Side-chain substitutions in a nanobody directed at a bacterial PqqD family protein

The surface that this nanobody covers on its target, a bacterial PqqD family protein, consists of a short strand and the helices beside it. It mixes hydrophobic side chains with polar and charged ones, and the nanobody meets it with its CDR2 and CDR3 loops. No experimental measurements enter this account; all structures and binding effects are computational predictions.

Target sequence: MRILKLSDNVSLKQYQEKYMLFDNLNGNIYKLNRLSYEILLLCDGKSTDEDIINNIINNFAVSTEKAAKDFDDIINTLLDKHYVLNII

Starting nanobody: QVQLVESGGGLVQAGGSLRLSCAASGRTESLKVMGWFRQAPGKERESVAAIYRSGFMEHYADSVKGRFTISRDNSKNTVYLQMNSLKPEDTAVYYCAASSGFGLVDEEDYLYWGQGTQVTVSS

Predicted starting complex, target first:
């Protein structure tokens, strides 16, 4: 179980239908798909993995199996880059 | 062991379009990132665009934003670079690269490299 928080060193931005992650330290700008953007909005330092996955299932037309797999791929990548933090 | 094969390069007039393809073969299941670099004569090789396997996150060099689009077909282990509104300064050898790591931008994060395909944009 993880409690996930978006790093203070990145910013999420939306412009029309474009979703972006901004690295405030080095200036890199990354384009995100919508699912990744919504997952990162839910990384609020209070929600667990299960809380976020359940939210995604309820709000997107995806199976539980696919949502969990996509969630794990995205979160593990962003933890490694230190863009998302596990605060426990 | 992974092998990368680029295709789609060629000669095109300024304002034109090209689509590059890079097919990955071998033990591709461990790959997390694929991307495109380019090297013009006398210049250092530079990142152009990169994408994660799932497609969740992409990066583009500032010089190509709005003109180039990277995409991936997981069923074919292939990535594409759609290049629109081409300019003479886009002339370079374009290399496909892949990594099992998480880095998108830095050349040194990429383990596997294609042979390169020439793109020439005439004025």
């Amino acid at each position: 179980m993880r409690i996930l928080k978006l790093s203070d060193n990145v910013s999420l931005k939306q412009y029309q239908e474009k979703y972006m992650l901004f690295d405030n330290l080095n200036g890199n700008i990354y384009k995100l798909n919508r699912l990744s953007y919504e997952i990162l909005l839910l990384c609020d330092g209070k929600s667990t993995d299960e809380d976020i996955i359940n939210n995604i299932i309820n709000n997107f037309a995806v199976s539980t199996e696919k949502a969990a797999k996509d969630f794990d791929d995205i979160i593990n990548t962003l933890l490694d880059k230190h863009y998302v933090l596990n605060i426990i | 062991q992974v092998q990368l094969v680029e295709s789609g390069g060629g000669l095109v007039q300024a304002g034109g379009s090209l689509r590059l393809s890079c097919a990955a073969s071998g033990r591709t299941e461990s790959l997390k990132v694929m991307g495109w670099f380019r090297q013009a004569p006398g210049k250092e090789r530079e990142s152009v665009a990169a994408i994660y396997r799932s497609g969740f996150m992409e990066h583009y060099a500032d010089s190509v934003k709005g003109r180039f689009t990277i995409s991936r077909d997981n069923s074919k282990n292939t990535v594409y670079l759609q290049m629109n509104s081409l300019k003479p300064e886009d002339t370079a050898v374009y290399y496909c690269a892949a990594s099992s790591g998480f880095g998108l931008v830095d050349e040194e994060d990429y383990l596997y490299w294609g042979q390169g395909t020439q793109v020439t944009v005439s004025s």

Residues are numbered sequentially along each chain, without an antibody numbering scheme. Each trial modifies the best design so far, called the parent sequence, and is compared with it.

1. M57F replaces a CDR2 methionine that lies against the target's Tyr30, Leu32, Leu78 and Lys81. With M57F, the predicted association of the binder with the target deteriorates sharply, and the parent sequence is kept. No reliable binding arrangement emerges. A flexible methionine can bend to fit among these side chains, whereas a rigid ring probably cannot.

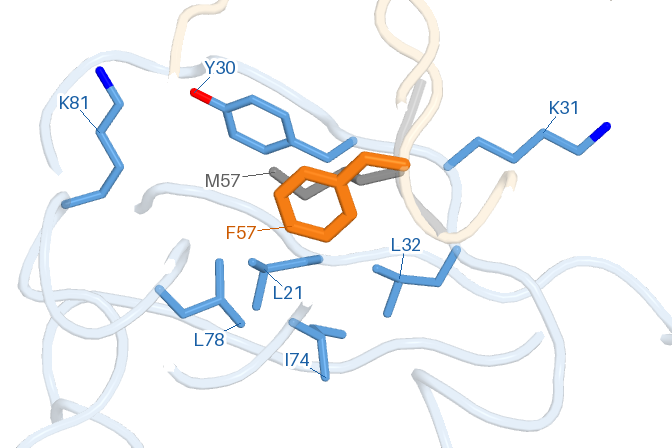
M57F near target Tyr30, Leu32, Leu78 and Lys81, with the old side chain gray, the new one orange and target residues blue. The close-ups each come from a single predicted structure, whose polar contacts are dashed; the description keeps to bonds found in a majority of the models.

2. E58Y changes a CDR2 glutamate that rests against the target's Lys31 and shares a backbone hydrogen bond with it. In this variant, the binder's modelled hold on the target is much weaker, so Glu58 stays. The binder cannot be placed with confidence. Losing a negative charge beside a lysine may contribute, as may the bulk of the ring.

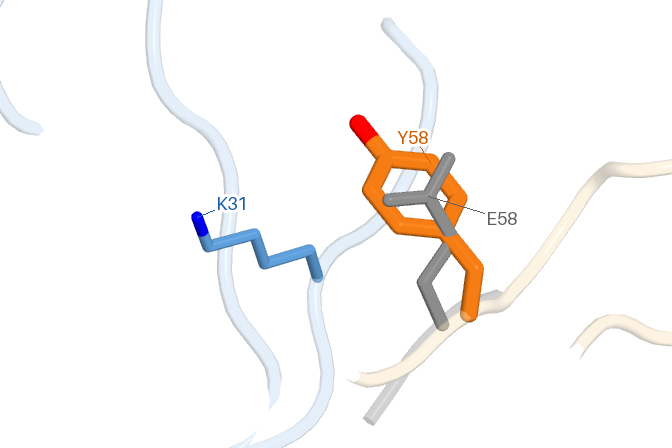
E58Y beside target Lys31.

3. F102Y adds a hydroxyl to a CDR3 ring that touches the target's helical residues Thr77 and Asp80. The variant is expected to gain affinity and becomes the parent sequence. Tyr102 has the same partners, while the binder's Phe56 gains a backbone hydrogen bond to target Ser36. A more polar side chain may suit this polar stretch of helix, although the hydroxyl makes no identified bond.

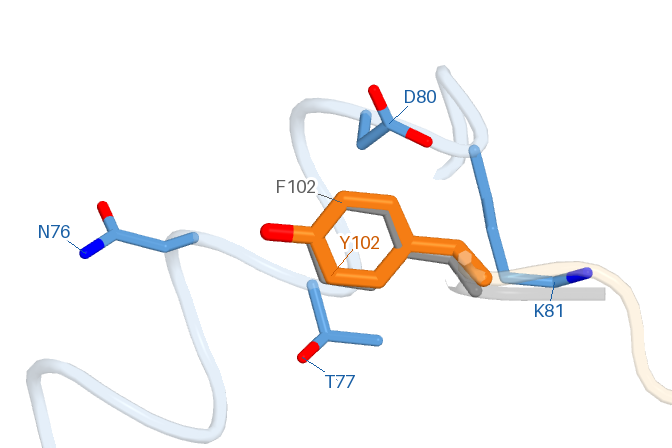
F102Y with target Asn76, Thr77, Asp80 and Lys81.

4. E58M puts an uncharged, flexible side chain in place of the glutamate that pairs with target Lys31. The computed association worsens, and the substitution is dropped. Met58 preserves both the backbone bond and the packing, so the contacts do not explain the loss. Since tyrosine and methionine both remove the charge, a general attraction between glutamate and lysine is a plausible factor.

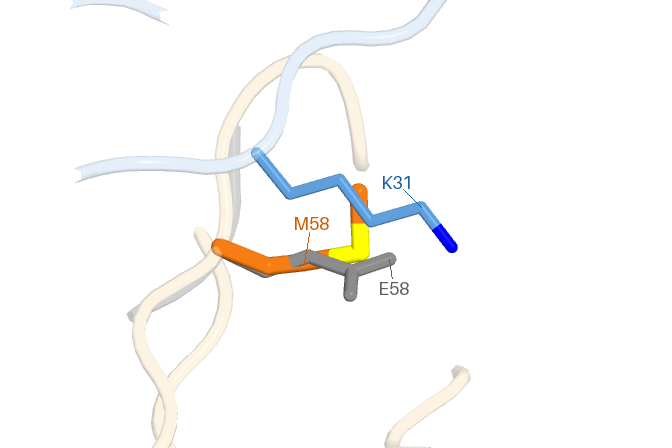
E58M next to target Lys31.

5. G55D/Y102W alters both loops: Gly55 in CDR2 only grazes target Asn33, and Tyr102 in CDR3 rests on Thr77 and Asp80. The predicted hold is far weaker, and neither substitution is retained. No dependable model of the complex results. Aspartate could restrict a turn that needs glycine's freedom, or tryptophan could crowd the helix, but the two effects cannot be separated.

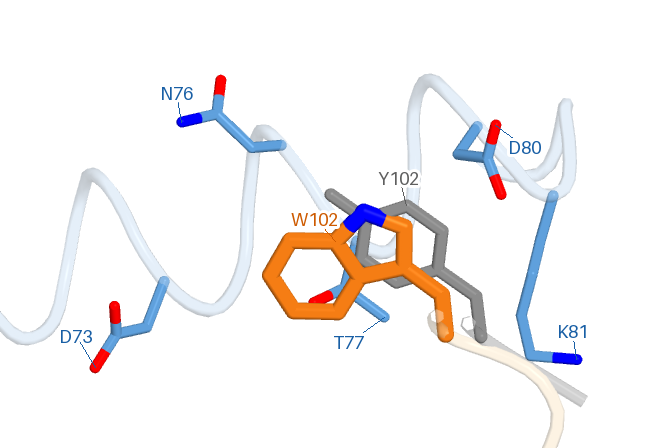
Y102W with target Asp73, Asn76, Thr77, Asp80 and Lys81.

6. M57D introduces a short, charged side chain where methionine meets the target's Tyr30, Leu32, Leu78 and Lys81. The variant is expected to lose much of its affinity, so Met57 remains. Its position on the target is uncertain. A carboxylate among leucines would give up its surrounding water with little compensation. Together with M57F, this suggests that the site needs both hydrophobicity and a suitable shape.

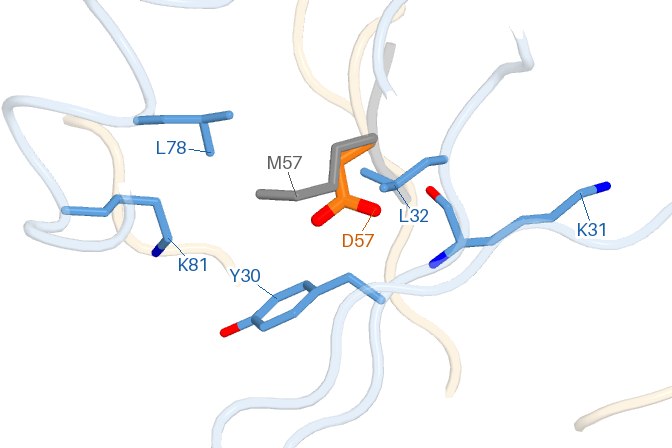
M57D, laid onto the earlier design's pose, among target Tyr30, Leu32, Leu78 and Lys81.

7. Y102L/L111D changes two CDR3 residues, the tyrosine against target Thr77 and Asp80 and a leucine with no persistent target contact. The modelled association holds at about the same level, and the parent sequence stands. Leu102 touches the same two residues, and Asp111 makes no lasting contact. Unless the substitutions offset one another, position 102 does not appear to need an aromatic ring.

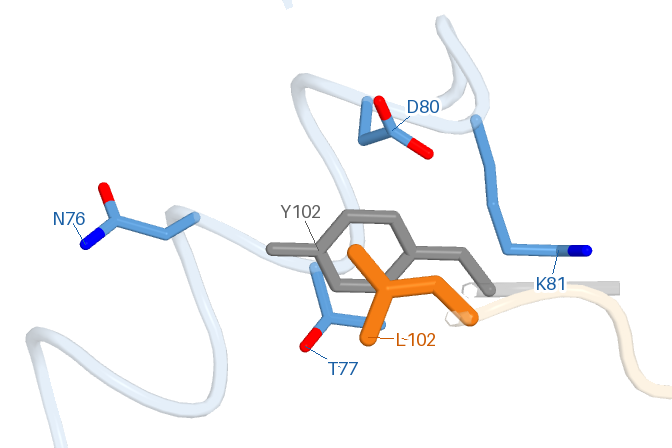
Y102L with target Asn76, Thr77, Asp80 and Lys81.

8. S54K lengthens a CDR2 serine that just brushes the target's Asp73. The binder's computed hold is much weaker, and serine is kept. Lys54 forms a salt bridge with Asp73 but also approaches the like-charged target Lys69, while the binder's Phe56 loses its bond to Ser36 and its contact with Leu78. Repulsion and disturbed packing probably outweigh the new ion pair.

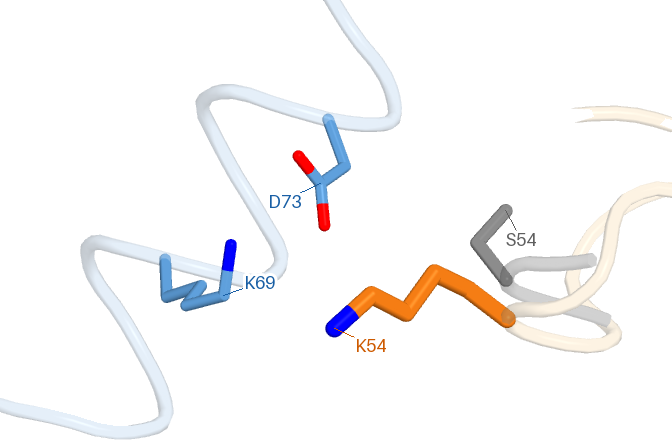
S54K with target Lys69 and Asp73.

9. R53G removes a CDR2 arginine side chain that has no stable contact with the target. The variant is predicted to gain affinity and is carried forward. Gly53 lightly touches Asp73. Elsewhere, the binder's Phe56 reaches Asp73 and Tyr102 reaches Asn76, while Tyr52 leaves Thr77 and Met57 leaves Lys81. The benefit is probably indirect, with glycine letting the loop settle differently against the helix.

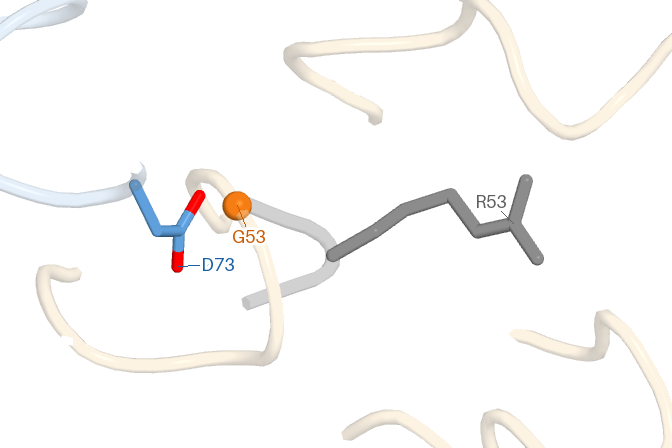
R53G near target Asp73.

10. F56P/Y102R replaces two aromatic residues. Phe56 in CDR2 contacts the target's Ser36, Asp73, Ile74 and Thr77 and bonds through its backbone to Asn33; Tyr102 lies along Asn76, Thr77 and Asp80. The predicted association deteriorates severely, and the pair is discarded. No credible placement is found. Proline removes both the aromatic ring and the backbone amide hydrogen, a likely cost, though arginine may also contribute.

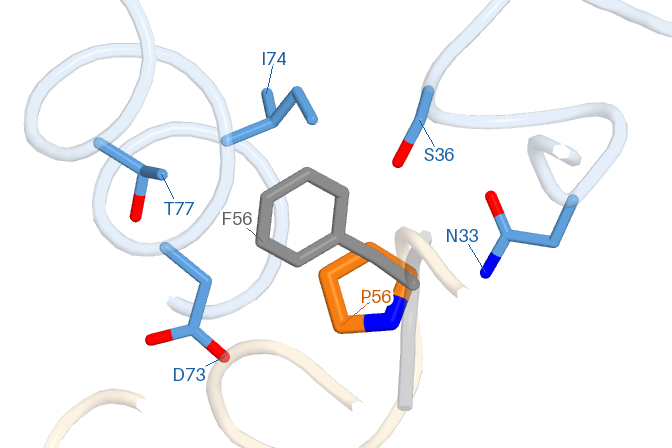
F56P with target Asn33, Ser36, Asp73, Ile74 and Thr77.

11. Y52S/L104M changes a CDR2 tyrosine now resting on target Tyr30 and a CDR3 leucine now touching Lys81. The modelled hold is stronger, and both substitutions enter the parent sequence. Ser52 makes no regular contact, while Met104 reaches both Tyr30 and Lys81. The binder's Ser54, Phe56 and Met57 gain contacts with Asp73, Leu32 and Lys81, respectively. Removing a ring and adding a flexible chain may allow closer seating, but neither change can be credited alone.

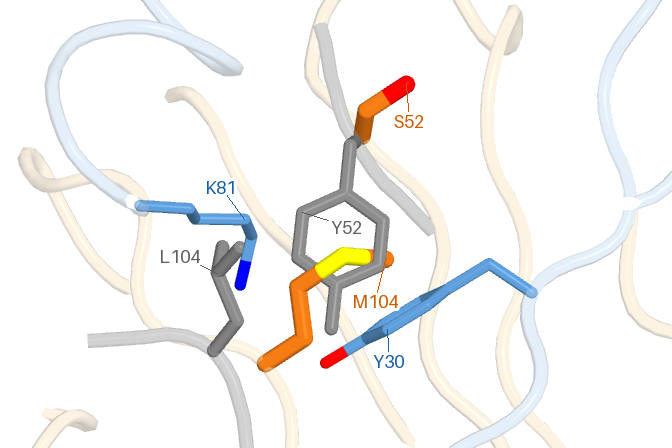
Y52S/L104M with target Tyr30 and Lys81.

12. S54R replaces a serine that by now sits against target Asp73 and hydrogen-bonds to it through both side chain and backbone. The variant is expected to lose affinity and is set aside. Arg54 keeps the backbone bond and forms a salt bridge with Asp70, but lies near the target's Lys66 and Lys69. The binder's Phe56 loses Leu32 and Leu78. As with lysine, a long positive side chain seems to meet repulsion and unsettle the neighboring hydrophobic contacts.

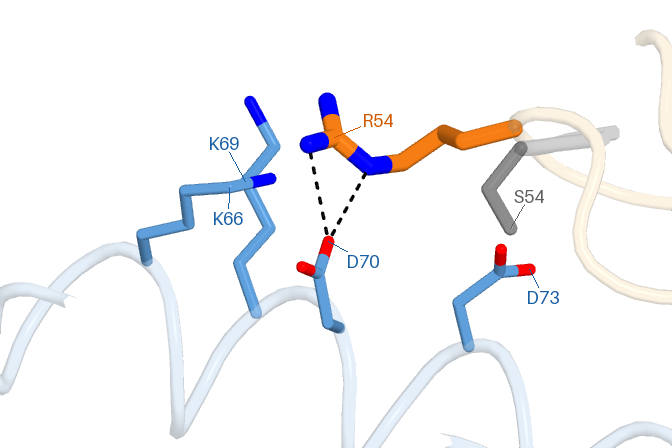
S54R with target Lys66, Lys69, Asp70 and Asp73.

13. Y102N substitutes a small amide for the ring that covers target Asn76, Thr77 and Asp80, at a position whose backbone bonds to Lys81. The computed association improves, and Asn102 is adopted. It keeps the backbone bond, touches Thr77 and Lys81, and adds a hydrogen bond to Asp80. The binder's Ser54 and Phe56 give up some contact with Asp73. A compact hydrogen-bond donor probably suits this polar surface better than a ring does.

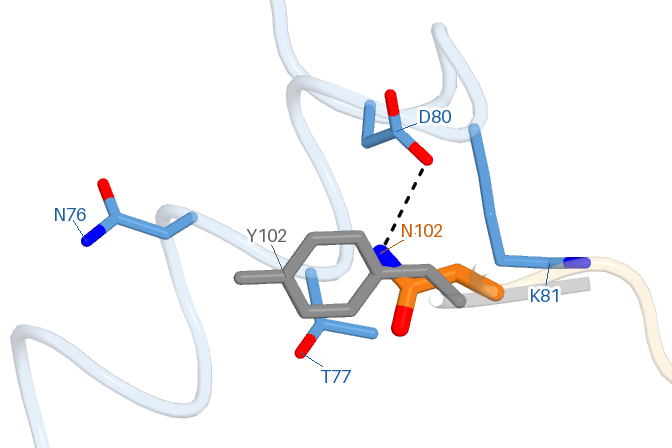
Y102N with target Asn76, Thr77, Asp80 and Lys81.

14. H59K exchanges a CDR2 histidine that leans on the target's Tyr30. The predicted hold is essentially unchanged, so the parent sequence is retained. Lys59 still meets Tyr30 and extends to Asn28. Its hydrocarbon stem can apparently stand in for the histidine ring, while the added contact brings no evident benefit.

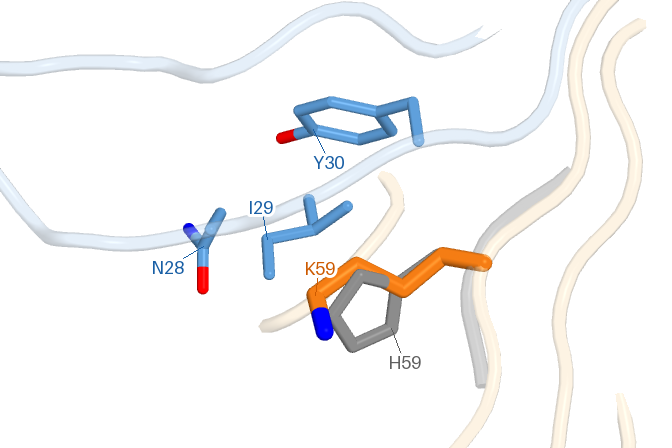
H59K with target Asn28, Ile29 and Tyr30.

15. F56H/M57F changes adjacent CDR2 residues. Phe56 contacts the target's Leu32, Ser36, Ile74, Thr77 and Leu78 and bonds to the Asn33 backbone; Met57 contacts Tyr30, Leu32, Leu78, Lys81 and Tyr83. The variant is expected to lose affinity heavily and is not taken further. The model gives no trustworthy complex. M57F was already damaging in the starting design and could account for this, leaving histidine's own effect unknown.

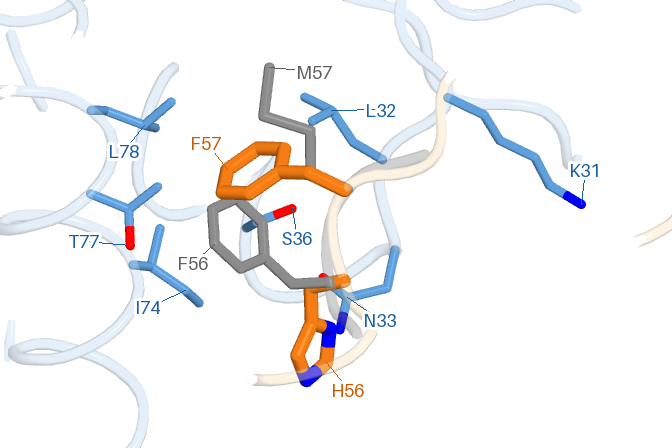
F56H/M57F, laid onto the earlier design's pose, with target Leu32, Asn33, Ser36, Ile74, Thr77 and Leu78.

16. F56R alone replaces the ring that lies among target Leu32, Ser36, Ile74, Thr77 and Leu78. The modelled association deteriorates greatly, and Phe56 stays. Arg56 keeps the backbone bond to Asn33 but leaves the hydrophobic patch, forming salt bridges with Asp70 and Asp73 near the like-charged Lys66. The binder's Ser54 still touches Asp73 but no longer hydrogen-bonds to it. Surface ion pairs appear to be a poor exchange for nonpolar packing.

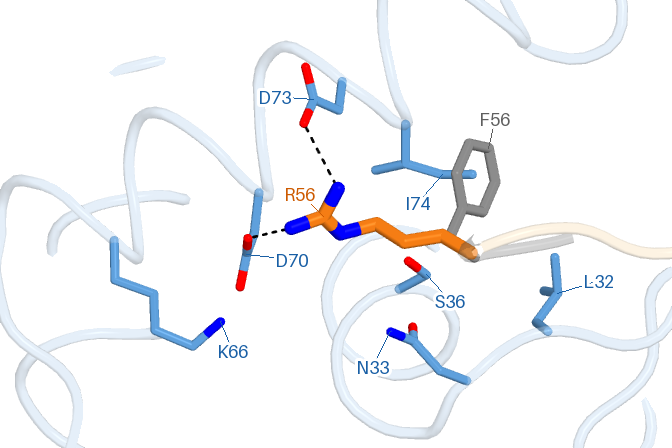
F56R with target Leu32, Asn33, Lys66, Asp70, Asp73 and Ile74.

17. G103Y adds a large side chain to a CDR3 glycine that scarcely reaches target Lys81. The computed hold is about the same, and the parent sequence is left as it is. Tyr103 hydrogen-bonds to the backbone of Asp80. There seems to be room for the ring, but a bond that competes with water may add little.

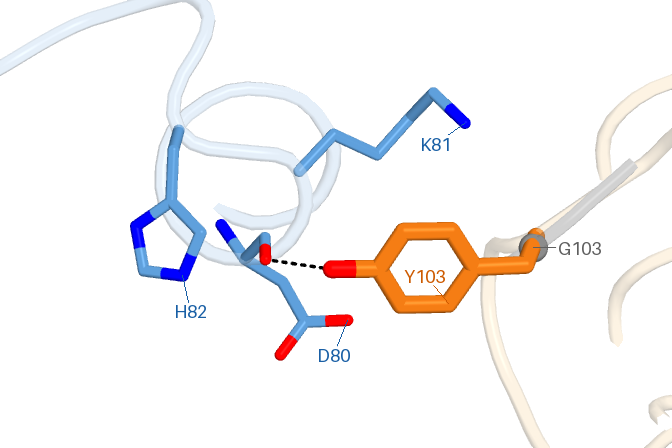
G103Y with target Asp80, Lys81 and His82.

18. E58Y is tested in the current parent sequence, where Glu58 still rests on target Lys31 and pairs with its backbone. The variant is predicted to lose a great deal of affinity, and glutamate is retained. This time the complex can be modelled: Tyr58 keeps both interactions, but the binder's Phe56 loses Leu32. That small change hardly explains so large a decline, though the result again fits a preference for negative charge beside Lys31.

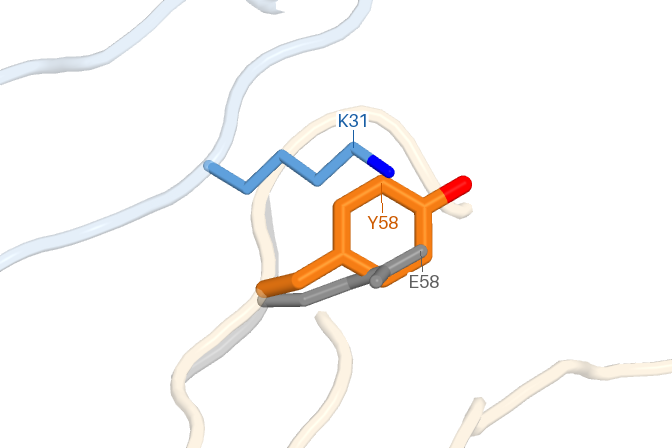
E58Y against target Lys31.

The best design overall is the one from trial 13, which carries Y52S/R53G/F102N/L104M relative to the start. Its predicted binding is far better than that of the starting nanobody, and its interface is modelled with confidence.

Final nanobody: QVQLVESGGGLVQAGGSLRLSCAASGRTESLKVMGWFRQAPGKERESVAAISGSGFMEHYADSVKGRFTISRDNSKNTVYLQMNSLKPEDTAVYYCAASSGNGMVDEEDYLYWGQGTQVTVSS

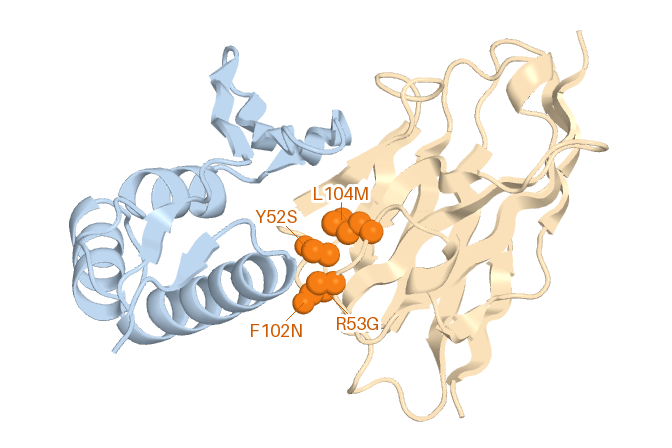
The whole final complex, with the target pale blue, the binder pale orange and the side chains that differ from the start shown as orange spheres.

For this target, the predictions favor an interface centered on binder positions 56 to 58. Phenylalanine at 56 and flexible methionine at 57 cover the hydrophobic patch formed by the target's Tyr30, Leu32, Ile74, Leu78 and Tyr83. Backbone bonds from 56 to Asn33 and from 58 to Lys31 align the loop, with glutamate preferred at 58. Around this center, the predictions favor small polar residues facing the target's aspartates: Ser54 for Asp73 and Asn102 for Asp80. Glycine is favored over arginine at 53, and Ser52 with Met104 is favored as a pair, the methionine lying on Tyr30. Positions 59 and 103 tolerate the alternatives tried.

The predictions disfavor long positive side chains at 54 and 56, where salt bridges come with nearby target lysines and lost hydrophobic packing. They also disfavor a rigid ring or a carboxylate at 57, and the uncharged replacements tried at 58.